# Designing a minibinder for an Escherichia coli EAL domain-containing protein

The target is an EAL domain-containing protein from Escherichia coli.

Target sequence: MTMINVIKKAIVDDVFVPYFQPIICMNKQICVGCEILIRWSKPLPGITGAEQLISLAVSDGIIFSLTKIMMEKTARILGSVKEKIPQDFYISINVTPSCILNTHFEDACSMLMNPLMIFIKIIKLR

Starting binder sequence: MSKKKKELFPELAAASKEAKDGFVKFLRDAGFKVTVDDDDPDLYIDEDGDPMAEYELEVNLEKQ

Predicted structure:
Amino acid sequence: MTMINVIKKAIVDDVFVPYFQPIICMNKQICVGCEILIRWSKPLPGITGAEQLISLAVSDGIIFSLTKIMMEKTARILGSVKEKIPQDFYISINVTPSCILNTHFEDACSMLMNPLMIFIKIIKLR
Amino acid sequence: MSKKKKELFPELAAASKEAKDGFVKFLRDAGFKVTVDDDDPDLYIDEDGDPMAEYELEVNLEKQ
């Protein structure tokens, strides 16, 4: 099985999960947001790291599908605790130009923003 | 955190760790598994000139 076919099967098998890295504003001494990272819940043969996985997904044209999955899962996780999240809390998602130009990109962003309206007003897409 | 970065922001680095610990406690109280790989943050200045700390913590989607 090729590495890209391993990734495609992992999408079908729901193996990809978002991980969060908190971002602290040192002057305010609060967590103001987090960066979303692509991770996987079980080993993917031939895949050694996130950089390699993202490069393969971009080359094969499936990076938007992967990004959408991360947005959807992030929305579900944070939606379950939304009353405890600061109002100005932001999510930083790394996107490629092809993701931004995808006709479904705004819908994917709305999927993240709608369940979390209070804290999604600030999304760092760059 | 590298020794050189700590020397540049010692007071702010201490404050950022307290804020990070509070966020970690919040996530753990909500039932998330939080893995701490490195307690030294990446320090930088954002576009507005605010000093920021980004921690290499990973929040697992599966609740404890």
């Amino acid at each position: 099985m090729t590495m890209i076919n391993v990734i495609k099967k992992a999408i079908v098998d729901d193996v990809f999960v978002p991980y969060f890295q908190p971002i602290i504003c040192m002057n305010k001494q609060i967590c103001v947001g987090c960066e979303i990272l692509i991770r996987w819940s079980k080993p993917l043969p031939g895949i050694t790291g996130a950089e390699q996985l993202i490069s393969l997904a971009v080359s094969d044209g499936i990076i938007f599908s992967l990004t959408k999955i991360m947005m959807e899962k992030t929305a579900r996780i944070l939606g379950s605790v939304k009353e405890k999240i600061p109002q100005d809390f932001y999510i930083s998602i790394n996107v490629t130009p092809s993701c931004i130009l995808n006709t479904h990109f705004e819908d994917a962003c709305s999927m993240l923003m709608n369940p979390l309206m209070i804290f999604i007003k600030i999304i760092k897409l760059r | 955190m590298s020794k050189k970065k700590k020397e540049l922001f010692p007071e702010l680095a201490a404050a950022s760790k307290e804020a990070k610990d509070g966020f970690v406690k919040f996530l753990r109280d909500a039932g998330f598994k939080v893995t701490v790989d490195d307690d030294d943050p990446d320090l930088y200045i954002d576009e507005d000139g605010d000093p920021m700390a980004e921690y290499e913590l990973e929040v697992n989607l599966e609740k404890q």

All structures here are computed rather than measured, so every effect on binding is a prediction.

1. What does p.Glu54Lys do in the binder's third strand? It is computed to be favorable. The original glutamate lies against target Ile23, close to the like charge of target Glu35. Lysine keeps the Ile23 contact, reaches target Gln21 and forms a salt bridge with Glu35. Turning repulsion into attraction probably explains the gain, and this variant becomes the baseline.

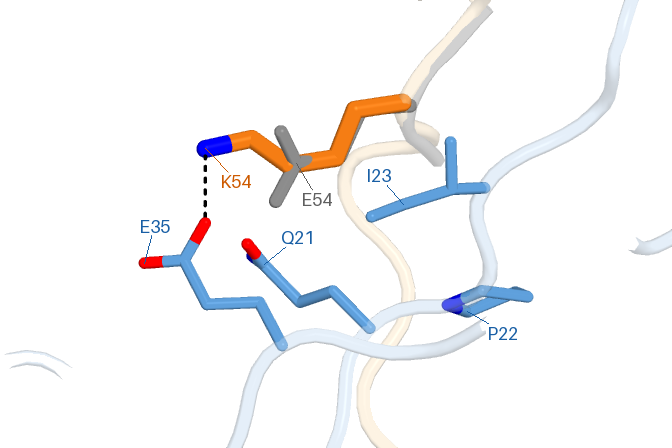
The p.Glu54Lys change near target Gln21, Pro22, Ile23 and Glu35, with the old side chain gray, the new one orange and target residues blue. Throughout, dashed lines are the polar contacts of just the one model drawn; the description keeps to bonds found in a majority of the models.

2. How does the neighboring p.Ala53Ile fare? It is about level by the score, so the baseline stays. Both residues form a backbone hydrogen bond with target Ile24 and touch target Met26. Isoleucine adds packing against Ile24, and binder Met52 picks up target Val32, without evident benefit. The backbone bond, which either residue can supply, may be what matters here.

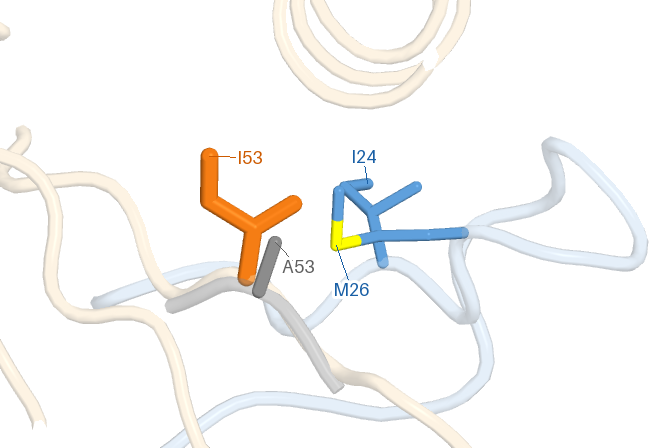
The p.Ala53Ile change with target Ile24 and Met26.

3. What follows from p.Leu12Ala/p.Phe23Trp/p.Lys63Arg? The variant is far inferior by the score and is dropped, with no reliable placement on the target. In the baseline helix, Leu12 touches target Met26, while Phe23 sits among target Phe20, Pro22, Cys31 and Phe89. Binder Lys63, in a loop, has no consistent contact. Tryptophan may crowd that hydrophobic pocket, or alanine may leave Met26 less covered, but the changes cannot be separated.

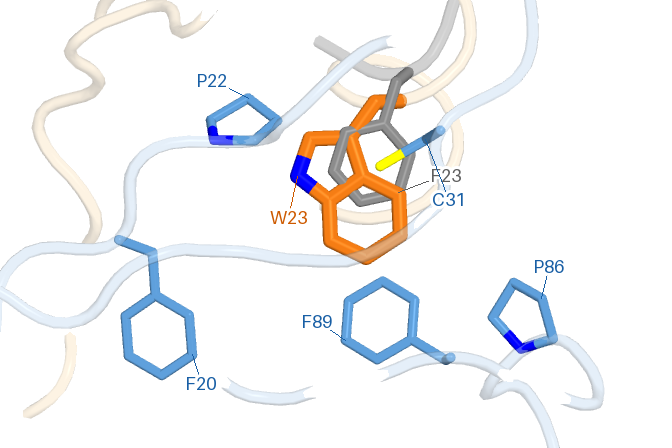
The p.Phe23Trp change with target Phe20, Pro22, Cys31, Pro86 and Phe89.

4. Where does p.Leu12Phe/p.Ala19Gln, a pair of helix changes, leave the design? It is computed to be unfavorable and is not kept. Phenylalanine touches target Met26, as leucine does. Glutamine retains alanine's contact with target Ile24 and adds a hydrogen bond to the backbone of target Gln29. New contacts also form with target Tyr19 and Val81, but binder Ala15 and Ser16 lose Gln29, and binder Leu43 loses Met26. The bulkier residues may disturb how the helix sits.

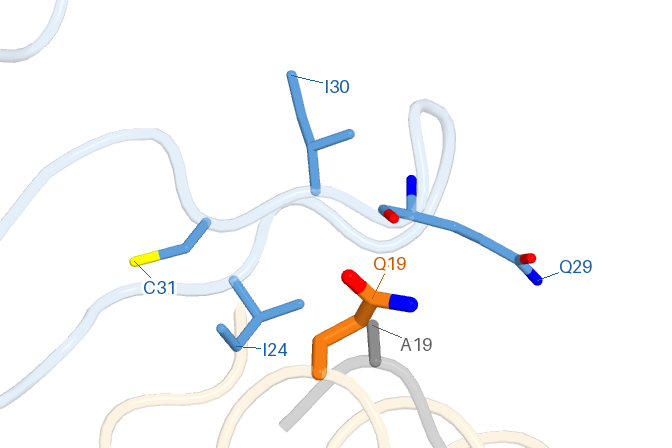
The p.Ala19Gln change with target Ile24, Gln29, Ile30 and Cys31.

5. What is the effect of p.Glu56Ala/p.Glu58Asp in the fourth strand? It is computed to be roughly neutral, and the baseline stands. Binder residue 56 only grazes the target around Gln21 in either form, and aspartate at 58 rests against target Tyr19 as glutamate does. With little contact to lose, shorter side chains seem tolerated in this setting.

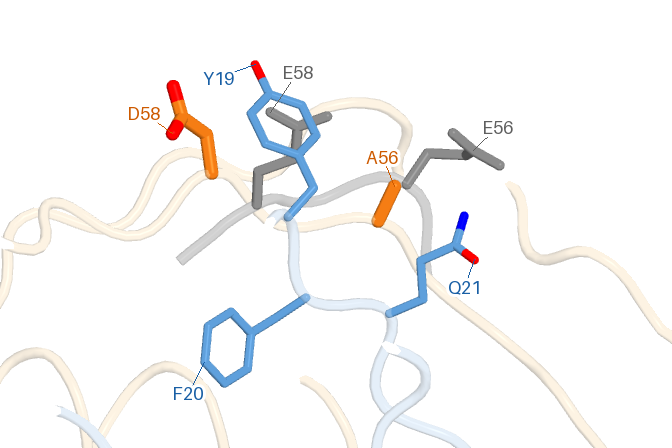
The p.Glu56Ala/p.Glu58Asp changes with target Tyr19, Phe20 and Gln21, the old binder overlaid on the new pose.

6. How does p.Ala15Ile compare with the baseline? By the score it is inferior, and alanine stays. Both side chains reach from the helix to target Gln29, but with isoleucine the hydrogen bond between binder Ser16 and Gln29, which involves the backbone, disappears. The branched side chain may interfere with the close approach this bond needs.

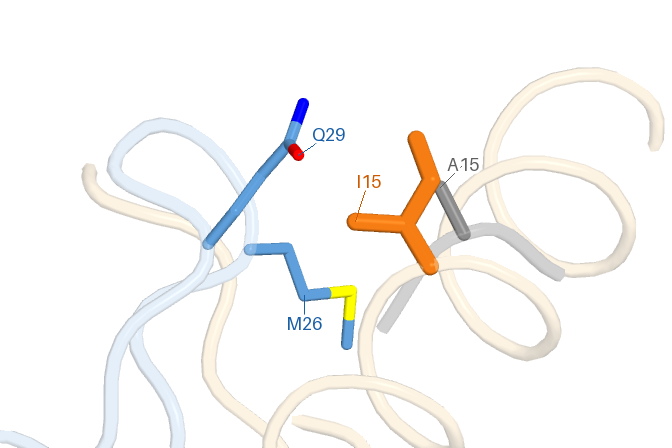
The p.Ala15Ile change with target Met26 and Gln29.

7. What happens with p.Ser16Gly/p.Leu57Arg? The pair is computed to be unfavorable and is set aside, and its position on the target is uncertain. In the baseline, Ser16 touches target Ile24 and bonds to Gln29, while Leu57 in the fourth strand lies on target Pro22. Glycine can loosen a helix, and arginine brings charge to a nonpolar contact, so either could contribute.

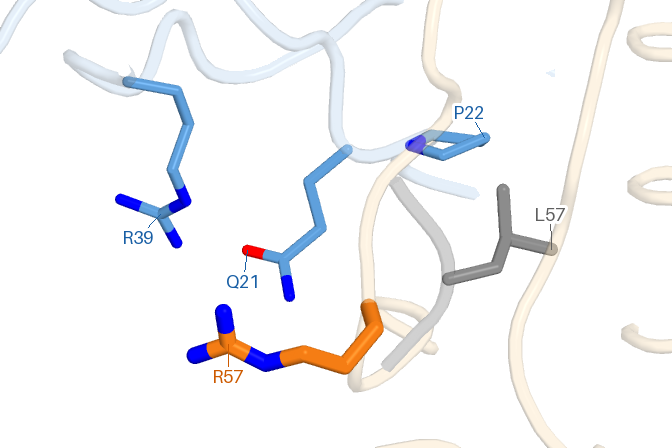
The p.Leu57Arg change with target Gln21, Pro22 and Arg39.

8. And what of p.Leu57Lys alone? It is computed to be strongly unfavorable, so leucine remains. Again the model finds no dependable arrangement for the complex. This time the loss belongs to a single position, suggesting that the surface at target Pro22 suits a hydrophobic partner and tolerates a positive charge poorly.

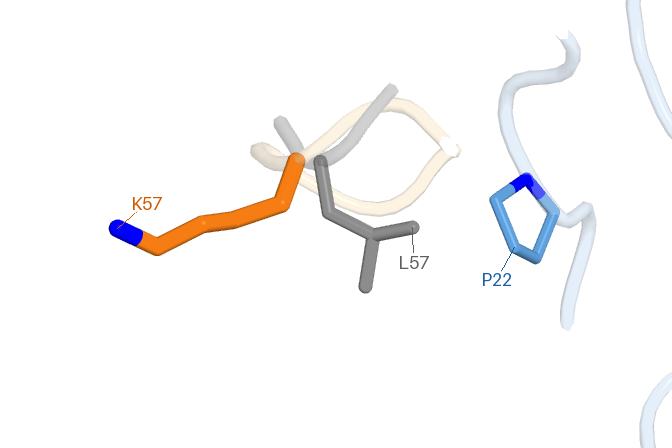
The p.Leu57Lys change with target Pro22.

9. What comes of p.Ala19Pro/p.Phe26Ile/p.Glu58His? This variant is far superior by the score and becomes the baseline. In the helix, proline extends alanine's contact with target Ile24 to Gln29 and Ile30, and isoleucine touches target Val81 as well as the Lys84 that phenylalanine reaches. In the fourth strand, histidine adds a hydrogen bond to the existing contact with target Tyr19. Binder Ala15 loses Gln29. Proline often strains a helix, yet here it appears to be accommodated. Each changed position gains contacts, so none can take sole credit.

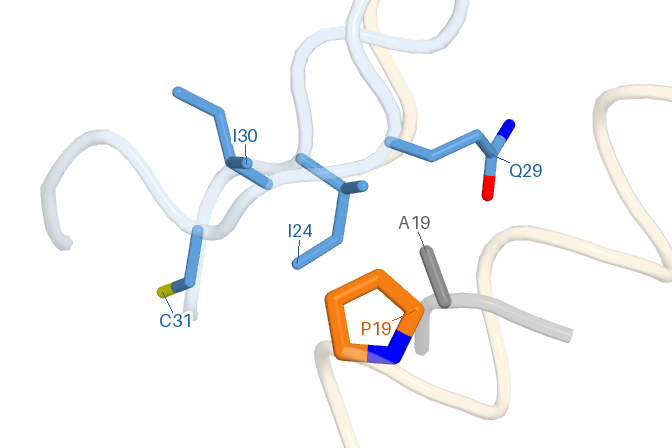
The p.Ala19Pro change with target Ile24, Gln29, Ile30 and Cys31.

10. How does p.Lys54Glu/p.His58Glu perform on this baseline? Restoring both glutamates is computed to be highly unfavorable, and neither is kept. Glu58 still touches and hydrogen-bonds to target Tyr19, whereas Glu54 exchanges the salt bridge with target Glu35 for a like-charge encounter. Binder Leu12 and Ser16 also lose their bonds to target Gln29, and binder Glu47 its salt bridge with target Lys121. Given variant 1, position 54 probably accounts for at least part of the decline.

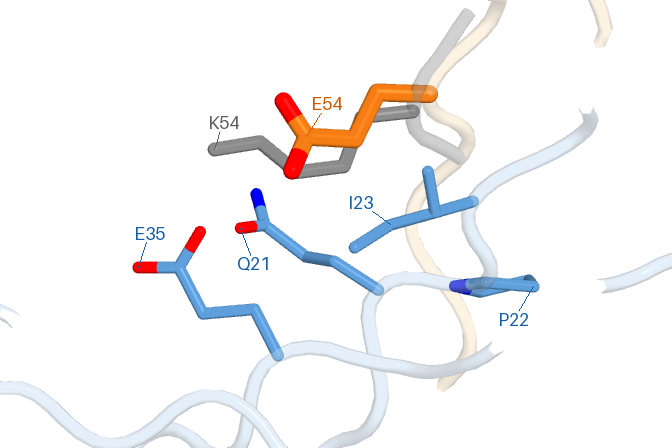
The p.Lys54Glu change with target Gln21, Pro22, Ile23 and Glu35.

11. What does p.Lys20Phe/p.Leu57Met bring? The score rates it superior, and both changes enter the baseline. In the helix, phenylalanine keeps lysine's contact with target Ile24 and adds Pro22. Methionine preserves leucine's backbone bond with target Phe20 and its contact with Pro22, and also packs against Phe20. Elsewhere, binder Glu56 gains a hydrogen bond to target Gln21 and binder Asp37 meets target Tyr19, while binder Val59 leaves target Phe20. Fuller nonpolar cover around Pro22 is a plausible reason for the joint gain.

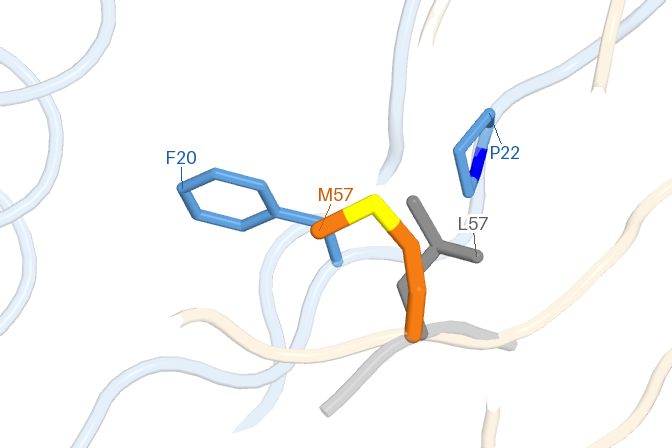
The p.Leu57Met change with target Phe20 and Pro22.

12. What is the result of p.Ala30Leu/p.Glu56Ala? It is markedly inferior by the score and is discarded. In the helix, leucine packs against target Ser80 and Val81, where alanine only brushes Val81. Ala56 gives up the hydrogen bond to target Gln21, and binder Phe9, Leu12 and Ser16 lose contacts at target Met26 and Gln29. Alanine at 56 is tolerated in variant 5, but glutamate has no such bond to lose there. The cost here could come from that bond, from leucine displacing the helix, or from both.

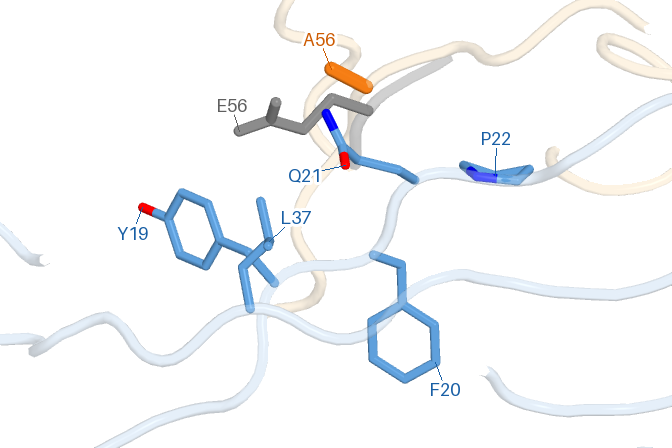
The p.Glu56Ala change with target Tyr19, Phe20, Gln21, Pro22 and Leu37.

13. How does the design respond to p.Met52Leu/p.Val59Phe/p.Leu61Glu? The combination is computed to be very unfavorable, and the baseline holds. In the third strand, leucine loses methionine's contacts with target Ile23 and Cys25. In the fourth, phenylalanine keeps valine's contact with target Ile77 and adds Phe20. In the following loop, glutamate trades packing on target Lys73 and Ile77 for a salt bridge with Arg76. The binder shifts and its helix loses contacts at target Met26 and Gln29, which the new interactions apparently cannot offset.

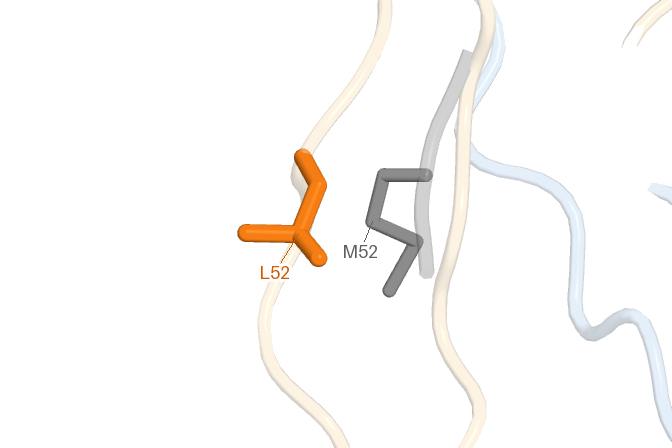
The p.Met52Leu change, with the old binder overlaid on the new pose and no target residue near enough to draw.

14. What about p.Ser16Asn/p.Tyr55Met? By the score it is much inferior, so it is not carried forward. Asparagine in the helix still hydrogen-bonds to target Gln29 but loses serine's contact with Ile24. Methionine, between the last two strands, keeps the backbone bond with target Pro22 but loses tyrosine's contact with Ile24. Uncovering this hydrophobic residue from two sides may be costly, although binder Phe9, Leu12 and Asp37 lose contacts too.

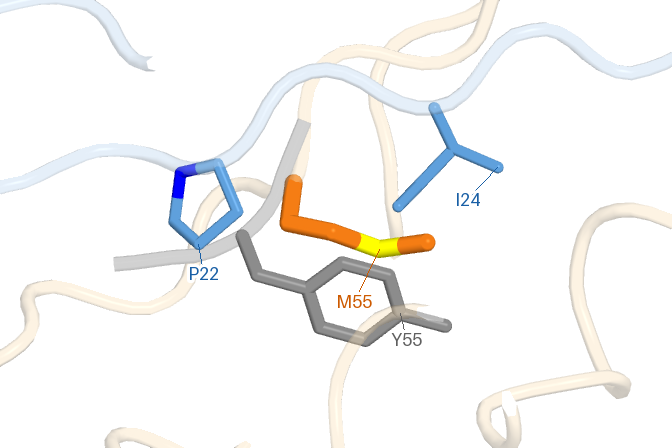
The p.Tyr55Met change with target Pro22 and Ile24.

15. How does p.Phe23Tyr/p.Tyr44Leu turn out? It is computed to be strongly unfavorable and is left behind. Tyr23 retains target Pro22, Cys31, Ile85 and Phe89 but loses Leu78. In the second strand, residue 44 goes from a marginal contact with target Ile23 to no consistent one. Binder Glu56 and His58 lose their hydrogen bonds to target Gln21 and Tyr19. The added hydroxyl may suit the nonpolar pocket poorly, though replacing Tyr44 could also affect the binder's own fold.

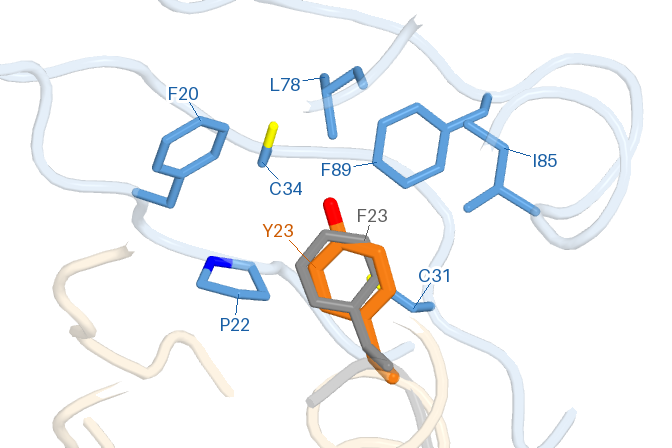
The p.Phe23Tyr change with target Phe20, Pro22, Cys31, Cys34, Leu78, Ile85 and Phe89.

16. What does p.Leu12Phe/p.Phe23Tyr do? This pair is far inferior by the score and is not adopted. Phe12 still touches target Met26 but lacks leucine's backbone bond with Gln29. Tyr23 keeps only Cys31 of its former target partners and moves toward Pro86. Every variant that replaces Phe23 fares much worse, consistent with a pocket suited to phenylalanine, although none changes that residue alone.

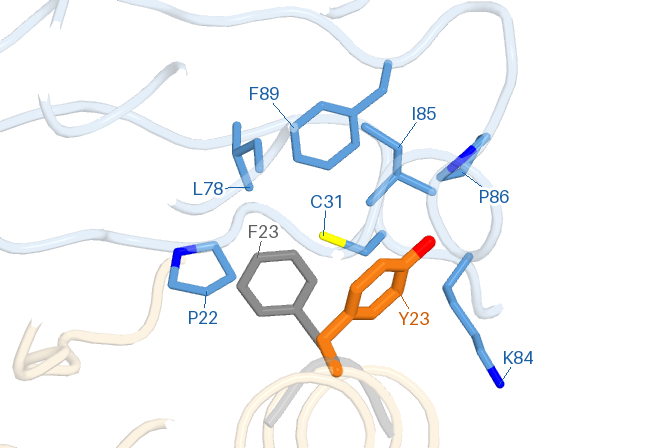
The p.Phe23Tyr change with target Pro22, Cys31, Leu78, Lys84, Ile85, Pro86 and Phe89.

The best design is variant 11, which carries p.Ala19Pro/p.Lys20Phe/p.Phe26Ile/p.Glu54Lys/p.Leu57Met/p.Glu58His relative to the start. It is far superior to the starting binder by the score, and its interface is predicted with confidence.

Final binder sequence: MSKKKKELFPELAAASKEPFDGFVKILRDAGFKVTVDDDDPDLYIDEDGDPMAKYEMHVNLEKQ

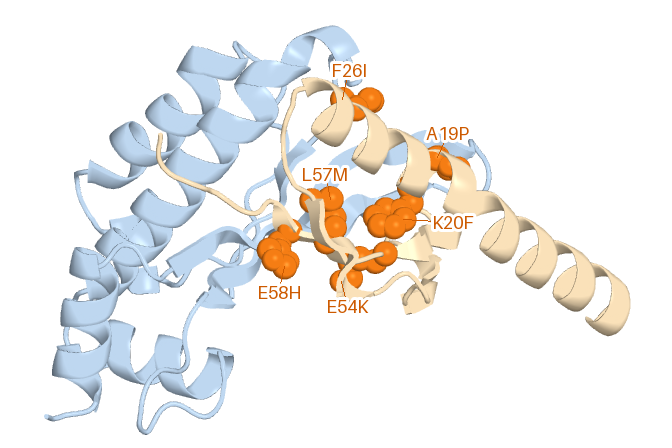
The final complex, with the target pale blue, the binder pale orange and side chains that differ from the start shown as orange spheres.

For this target, the predictions favor a binder strand running along target residues 20 to 26, held by backbone hydrogen bonds from binder positions 51, 53, 55 and 57. Along it, they favor a positive Lys54 opposite target Glu35 and a hydrophobic residue at 57 over target Pro22. The best design also uses Glu56 and His58 to hydrogen-bond with target Gln21 and Tyr19, and Met52, Tyr55, Val59 and Leu61 for packing.

On the binder's helix, the predictions favor Phe23 in the pocket formed by target Pro22, Cys31, Leu78, Ile85 and Phe89. Nonpolar Pro19, Phe20 and Ile26 cover the nearby surface, though each is supported only in combination with other changes. Leu12, Ala15 and Ser16 appear to let the helix sit close to target Met26 and Gln29.

The clearest things to avoid, by these predictions, are a negative charge at binder position 54, a positive charge at 57 and branched bulk at 15. Larger or more polar rings at 23 are also suspect, as are added contacts that come at the expense of existing ones.